# Fitting a minibinder to a Clostridium LprI family protein

This site poses a mixed chemical problem: exposed phenylalanines, methionines and aliphatic side chains lie close to lysines, polar groups and accessible backbone. A binder has to cover the greasy surface while accommodating its polar neighbors. The target is a lysozyme inhibitor LprI family protein from Clostridium, possibly a single domain of it.

Target sequence: MDSKISSNNIPHNKNFINSSNKQTSKNSKKAKIFKTKKQSYLNKLNSTETTLNTRLEKKFAGTTLEMRQAAEERYIIWDKHLNQIYSDLKNTLPINAINNLKKEQIKWISNRDKEAQKKSDLFKGGSIMPIQNLMSIGNSTKKRCYELVNKYMD

Starting minibinder, 64 residues: MSRRERVRRLLRRLRRRARRSRNDDDFFAFFLAVYKRARDNPDDKSLALVAFRFYIRFLMNRRR

Predicted complex (target, then binder):
């Protein structure tokens, strides 16, 4: 008889009893509210963006070599997050959802790379062409991290 | 017109268009036109990099 209960029936504990069930004023230690996996990932991604923007600011204002290095580091960091998210989803989703996710990711990678190449080709091989490419794939990869978290995580 | 004035006008144009752009691709098209014009003008070559740096900051601050 769990038609209306989620994962919160056992023991009939806290979550929706919580408003009254938190014991005492000490029980209102609601500052210790648990975070969902989704919110934990969103917090991590937001923190990463802030850290990268602060850390890389001077390189993006520097030489084109420094800009390329910054764009590459930024992409590598977002790619690492995407790989962690993808691995986590493969460990938690049902097999049909995993198969769909795999197809989505293959298509997404192809589209990302094609669109980045189309944009960078418009610069006709100057020193900013590889910077533009790295910024395009980095930005797309960042957006994909958020998309997967929002779409597949609770 | 001085280089400093041209830089200030360029940044004002870029900021105004960034605020009105619906998405990254819309702003990219405008940025690209500005970049190429500056790159191809001998008096304005340094402005091309100014435009590109603005575009990089625009991308870094977008969430969409």
């Amino acid at each position: 008889m769990d038609s209306k209960i989620s994962s919160n029936n056992i023991p009939h504990n806290k979550n929706f009893i919580n408003s009254s069930n938190k014991q005492t004023s000490k029980n209102s230690k609601k500052a210790k509210i648990f975070k969902t996996k989704k919110q934990s990932y969103l917090n991590k991604l937001n923190s990463t963006e802030t850290t990268l923007n602060t850390r890389l600011e001077k390189k993006f204002a520097g030489t084109t070599l420094e800009m390329r290095q910054a764009a590459e580091e930024r992409y590598i960091i977002w790619d690492k997050h995407l790989n962690q998210i993808y691995s986590d989803l493969k460990n938690t989703l049902p097999i049909n959802a995993i198969n769909n996710l795999k197809k989505e990711q293959i298509k997404w990678i192809s589209n990302r790379d094609k669109e980045a190449q189309k944009k960078s080709d418009l610069f006709k091989g100057g020193s900013i062409m590889p910077i533009q490419n790295l910024m395009s794939i980095g930005n797309s990869t960042k957006k994909r991290c958020y998309e997967l978290v929002n779409k597949y995580m609770d | 017109m001085s280089r400093r004035e041209r830089v200030r006008r360029l940044l004002r144009r870029l900021r105004r268009r960034a605020r009105r752009s619906r998405n990254d691709d819309d702003f990219f098209a405008f940025f690209l036109a500005v970049y190429k014009r500056a790159r191809d003008n001998p008096d304005d070559k340094s402005l091309a990099l100014v435009a590109f740096r603005f575009y990089i900051r625009f991308l870094m601050n977008r969430r969409r």

Every structure and binding verdict here comes from computation rather than experiment.

Initially, the binder's second helix lies against target Leu122 and Phe123, its third helix covers target Phe60, Met67 and Met135, and its basic tail reaches target Glu49. Each candidate is compared with the template, meaning the best design so far.

## 1. Candidate R62K

Binding-wise, the R62K variant is predicted to be about unchanged, so the template stays. In the binder's tail, Arg62 hydrogen-bonds to target Lys142 through its backbone, whereas Lys62 only grazes target Glu49 and Lys142. A new salt bridge from binder Arg57 to target Glu57 may compensate.

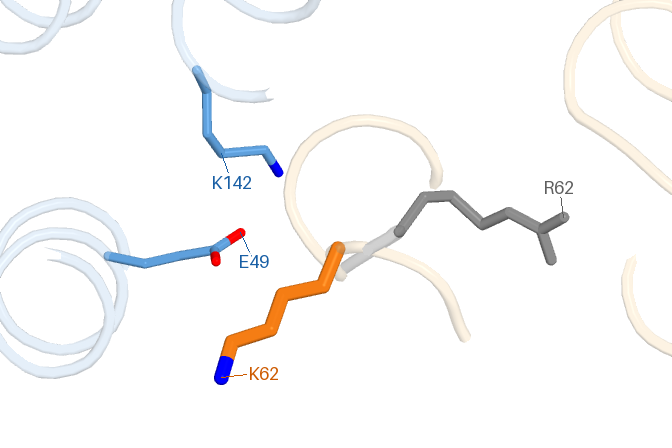
R62K beside target Glu49 and Lys142, with the old side chain gray, the new one orange and target residues blue. Each close-up shows one of several predicted models, with close polar atoms joined by dashes; the text counts only contacts that most of the models share.

## 2. Candidate F31Y, F52W, R53Y, M60R

Incorporating F31Y, F52W, R53Y and M60R is expected to reduce affinity sharply, and the set is dropped. Binder Phe31 originally rests on target Phe123, Phe52 and Arg53 meet target Met67, and Met60 covers target Phe60. Extra bulk and charge could disrupt this hydrophobic face, but the variant has no reliable placement and no single mutation can be blamed.

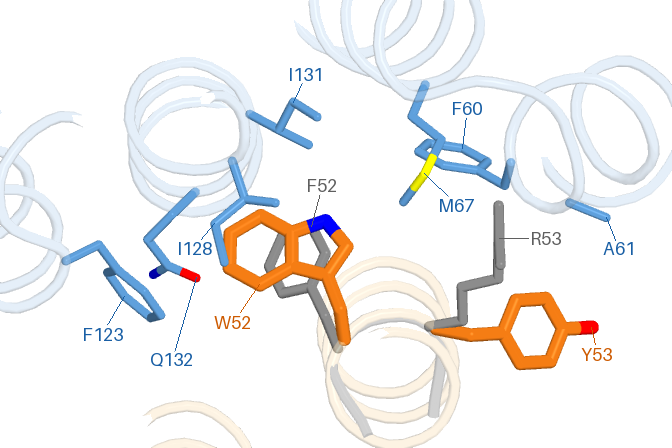
F52W and R53Y laid onto the template's pose, near target Phe60, Met67, Ile128 and Ile131.

## 3. Candidate R63K

Following R63K, the modelled complex shows essentially unchanged binding, and the template stands. Binder Arg63 hydrogen-bonds to target Asn46 and Tyr146 and pairs with Glu49, while lysine holds none of them. The bridge from binder Arg57 to target Glu57 appears again, possibly offsetting the loss.

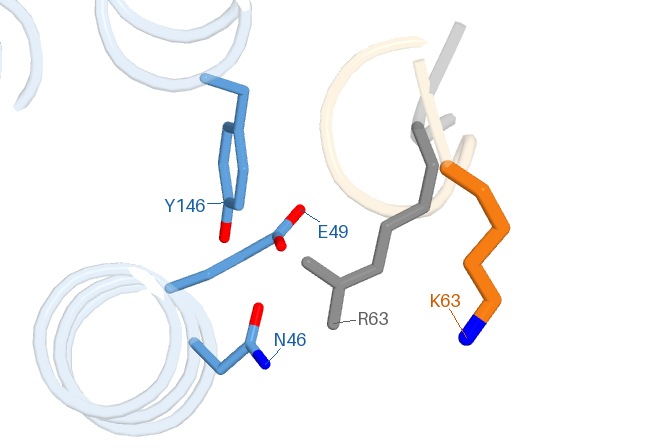
R63K with target Asn46, Glu49 and Tyr146.

## 4. Candidate R63A

In predicted binding, the R63A variant is level with the template and is not adopted. Alanine gives up the same tail contacts, but binder Arg64 takes over target Asn46, Glu49 and Tyr146. Neighboring arginines seem able to cover for each other.

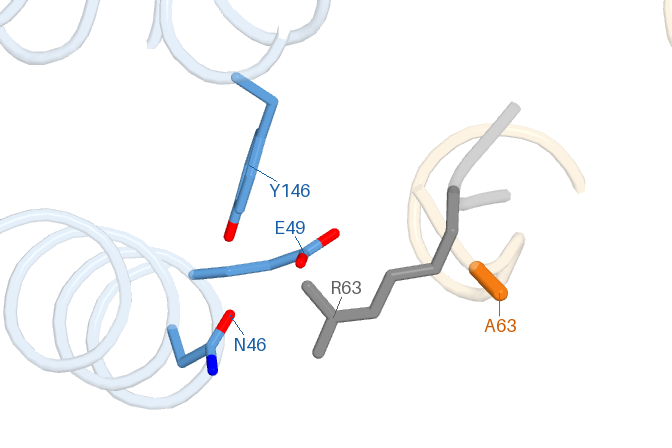
R63A with target Asn46, Glu49 and Tyr146.

## 5. Candidate F52P

Incorporating F52P is predicted to cut affinity severely, so Phe52 stays. Its ring, on the binder's third helix, nestles against target Met67, Ile128, Ile131 and Gln132. The proline variant cannot be placed with confidence. Proline removes the ring and a backbone hydrogen-bond donor, so both packing and helix geometry probably suffer.

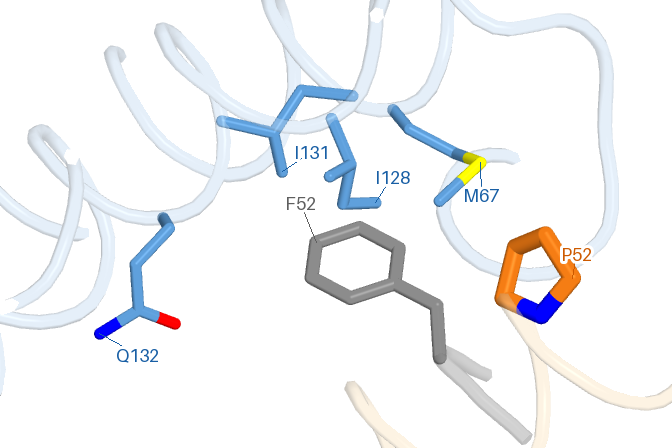
F52P with target Met67, Ile128, Ile131 and Gln132.

## 6. Candidate D25L

Following D25L, the complex shows impaired computed binding, and the mutation is discarded. Asp25, on the binder's second helix, forms a salt bridge with target Lys119, while leucine finds no lasting partner. The likely cost is losing a charge pair without gaining any packing.

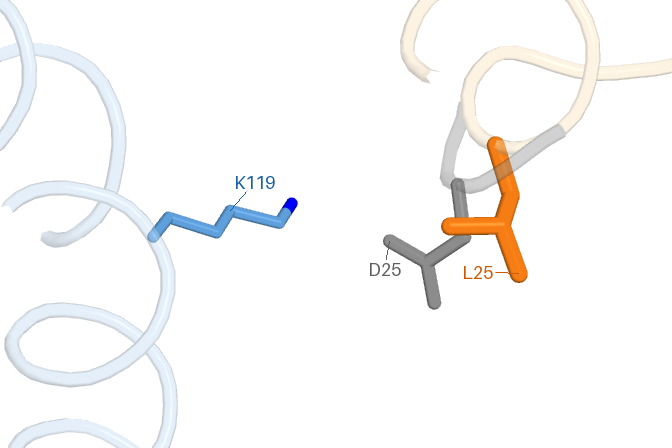
D25L with target Lys119.

## 7. Candidate R63S

Binding-wise, the R63S variant is modelled as about the same, leaving the template in place. Serine loses the links to target Asn46, Glu49 and Tyr146, this time with no replacement elsewhere. Together with the lysine and alanine results, this suggests that binder Arg63 contributes less than its contacts imply.

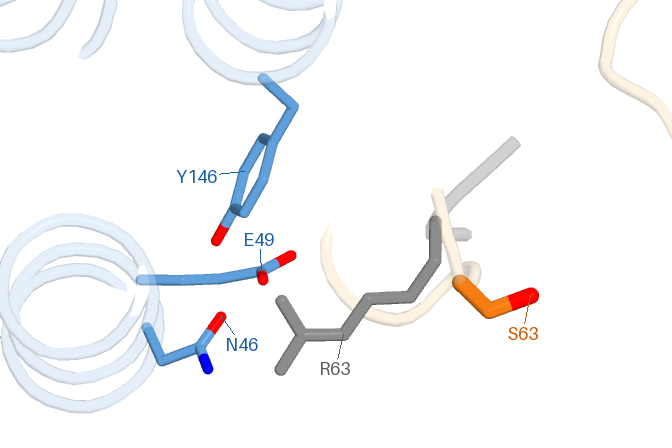
R63S with target Asn46, Glu49 and Tyr146.

## 8. Candidate R53K

Incorporating R53K is expected to boost affinity, and this candidate becomes the template. On the binder's third helix, Arg53 leans on target Met67 and hydrogen-bonds to the backbone of target Gly62. Lysine keeps these and adds the backbone of target Ala61, perhaps because its compact ammonium group fits among the carbonyls better. Binder Arg64 also settles against target Tyr146.

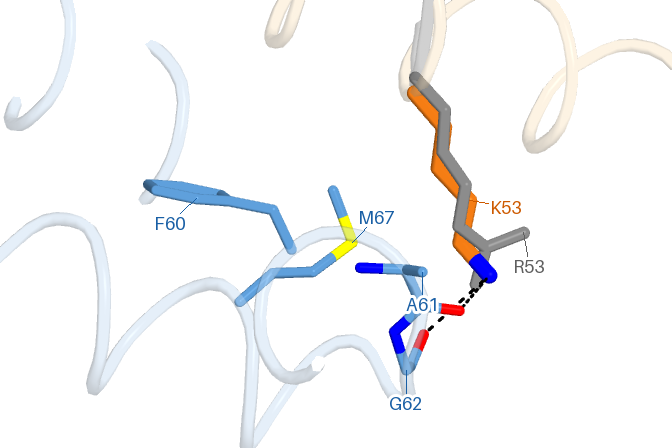
R53K with target Phe60, Ala61, Gly62 and Met67.

## 9. Candidate F52W, Y55Q, R57T, R64F

Following F52W, Y55Q, R57T and R64F, predicted binding is greatly impaired, and none is kept. In the template, Phe52 sits in its hydrophobic cluster, Tyr55 brushes target Gln132, Arg57 has no stable partner, and Arg64 engages target Asn46 and Tyr146. No dependable pose emerges for the variant. Candidate 2 also carries F52W, which hints that tryptophan is too large, although it is never tested alone.

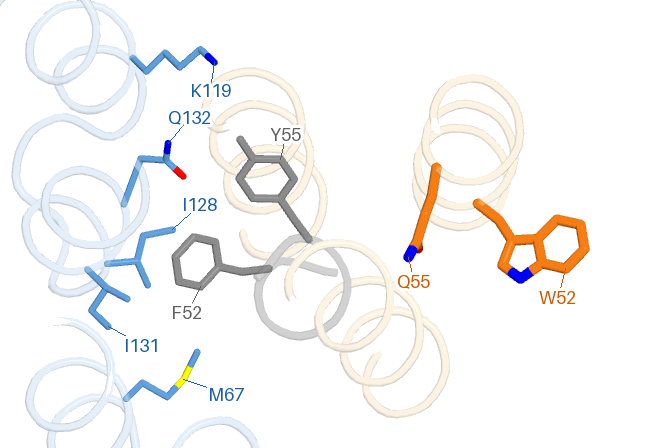
F52W and Y55Q laid onto the template's pose, near target Met67, Ile128, Ile131 and Gln132.

## 10. Candidate I56V

In computed binding, the I56V variant is improved, making it the new template. Binder Ile56 contacts target Phe60 and Met135 from the third helix. Valine, one carbon smaller, retains these and also meets target Met67. Trimming the side chain may let the helix seat more closely.

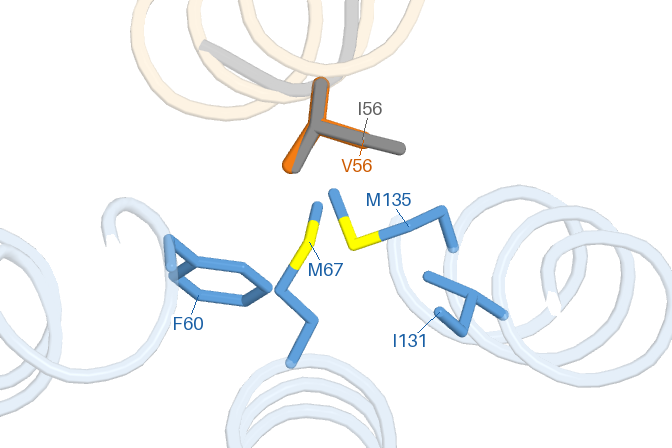
I56V with target Phe60, Met67, Ile131 and Met135.

## 11. Candidate D40A, R57K, R62A, R63K

Incorporating D40A, R57K, R62A and R63K is predicted to raise affinity, and all four carry forward. Binder position 40 has no persistent target contact either way. Positions 57 and 63 lose salt bridges to target Glu57 and Glu49, respectively, and position 62 trades its backbone hydrogen bond with target Lys142 for glancing contacts. These losses do not explain the gain.

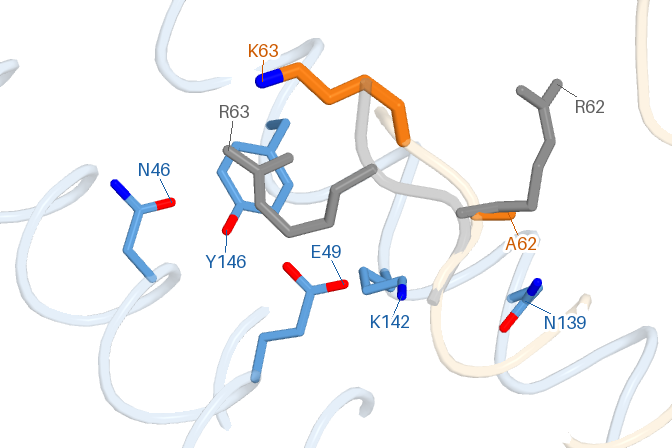
R62A and R63K with target Asn46, Glu49, Asn139, Lys142 and Tyr146.

## 12. Candidate D24E

Following D24E, the modelled complex binds about as before, so the template is retained. Binder Asp24 by now only skims target Asn139. The longer glutamate bridges to target Lys119 and Lys143, and binder Leu49 picks up target Thr64. Exposed salt bridges often barely repay the cost of shedding water, which may apply here.

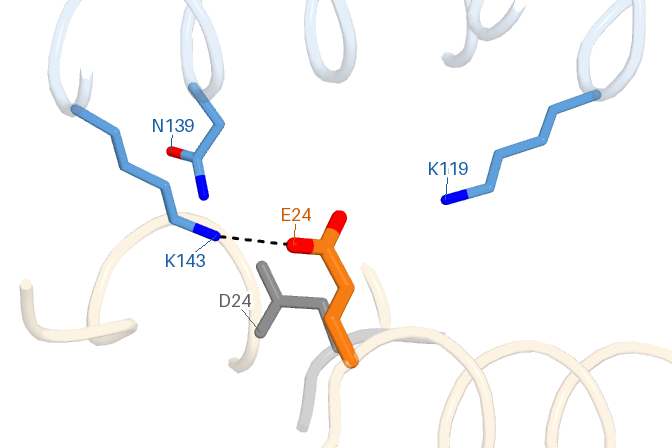
D24E with target Lys119, Asn139 and Lys143.

## 13. Candidate S21A, D24E, F31M, K36R

Binding-wise, the variant with S21A, D24E, F31M and K36R is predicted to be improved, and it becomes the template. Binder Glu24 hydrogen-bonds to target Asn139 and pairs with Lys143, while Met31 replaces the ring against target Phe123. Binder position 21 still lacks a steady partner, and position 36 still grazes target Leu122. Meanwhile, binder Val56 loses target Met67, and binder Leu59 loses a backbone hydrogen bond to target Asn139. Since D24E alone is neutral, the gain presumably needs at least one of its companions.

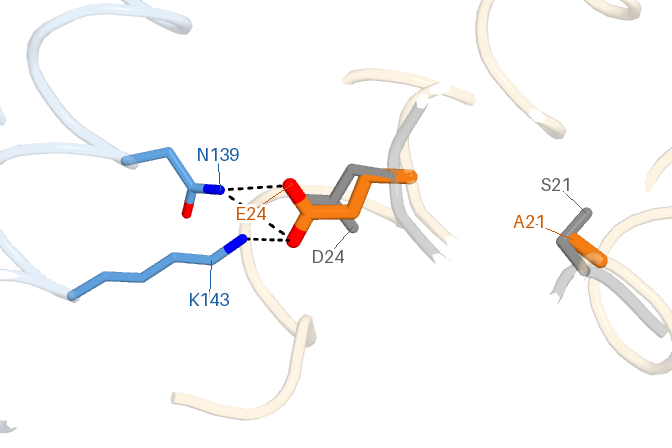
D24E and S21A with target Asn139 and Lys143.

## 14. Candidate A62G

Incorporating A62G is not expected to alter affinity appreciably, and alanine stays. In this template, the backbone of Ala62 hydrogen-bonds to target Lys142, whereas glycine makes only light contact with target Glu49 and Lys142. As in candidate 1, that bond appears dispensable.

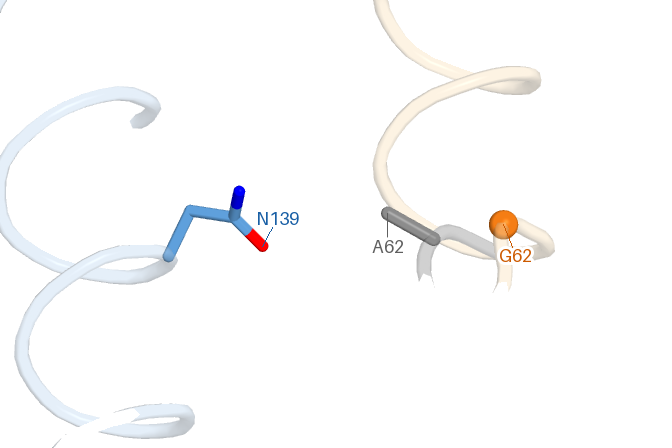
A62G with target Asn139.

## 15. Candidate F28Y

Following F28Y, the complex shows weaker predicted binding, so Phe28 remains on the binder's second helix. Both rings lie against target Lys119, Leu122 and Phe123, and tyrosine adds a hydrogen bond to the Lys119 backbone. Its hydroxyl may cost more to desolvate than that bond returns.

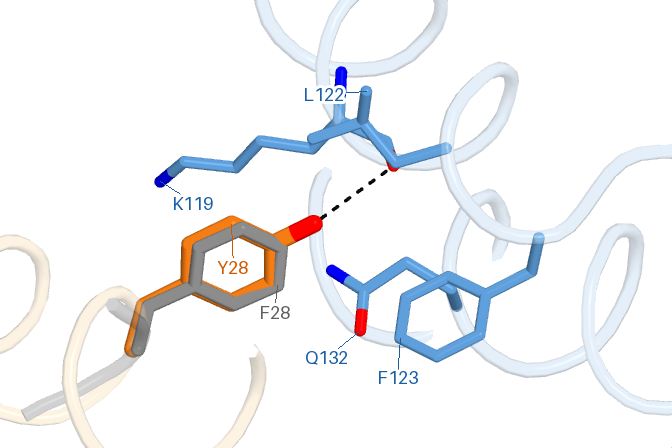
F28Y with target Lys119, Leu122, Phe123 and Gln132.

## 16. Candidate L10A, M31F, K53R, K63R

In modelled binding, the variant with L10A, M31F, K53R and K63R is impaired and is set aside. Binder position 10 has no steady target contact before or after, position 31 keeps target Phe123, and position 63 loses a faint touch on target Lys143. Binder Arg53 still meets target Ala61 but no longer hydrogen-bonds to its backbone, while binder Val56 and Leu59 regain the contacts lost in candidate 13. A penalty from K53R would fit candidate 8, though L10A could also loosen the binder's fold.

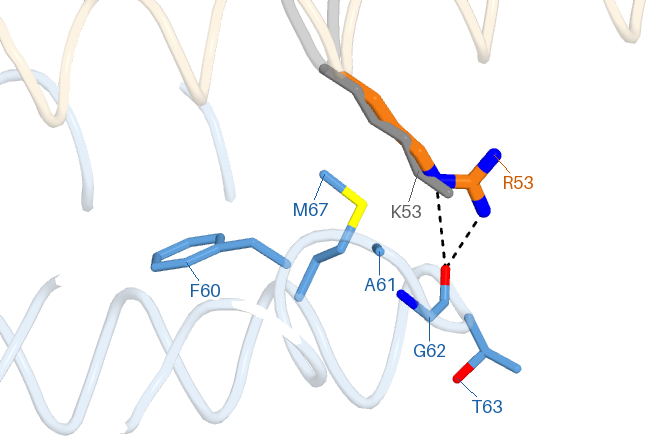
K53R with target Phe60, Ala61, Gly62, Thr63 and Met67.

## What this target wants from a binder

Candidate 13 is the best overall, with far better predicted binding than the start. It carries S21A, D24E, F31M, K36R, D40A, R53K, I56V, R57K, R62A and R63K, and its interface is confidently modelled.

Final sequence: MSRRERVRRLLRRLRRRARRARNEDDFFAFMLAVYRRARANPDDKSLALVAFKFYVKFLMNAKR

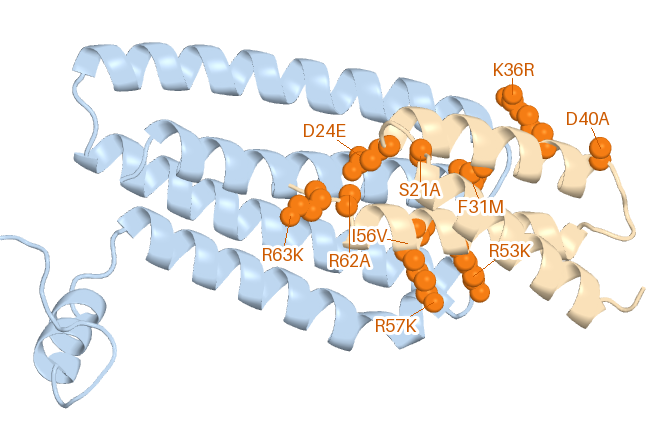
The final complex, with the target pale blue, the binder pale orange and side chains that differ from the start as orange spheres.

The predictions favor a hydrophobic face built from two helices. On one, binder Phe28, Met31, Leu32 and Tyr35 gather around target Phe123. On the other, Phe52 covers target Met67, Ile128 and Ile131, while binder Val56, Leu59 and Met60 spread over target Phe60 and Met135. Phenylalanine is preferred at binder positions 28 and 52, and valine over isoleucine at 56.

Around that face, the models favor an acid at binder position 25 for target Lys119, and lysine at 53 for the backbone of target Ala61 and Gly62. Either acid is tolerated at 24, and tail positions 62 and 63 accept small or basic residues.

The predictions argue against proline at 52, leucine at 25 and tyrosine at 28, and more tentatively against tryptophan at 52. At this site, an added polar contact does not by itself promise better predicted binding.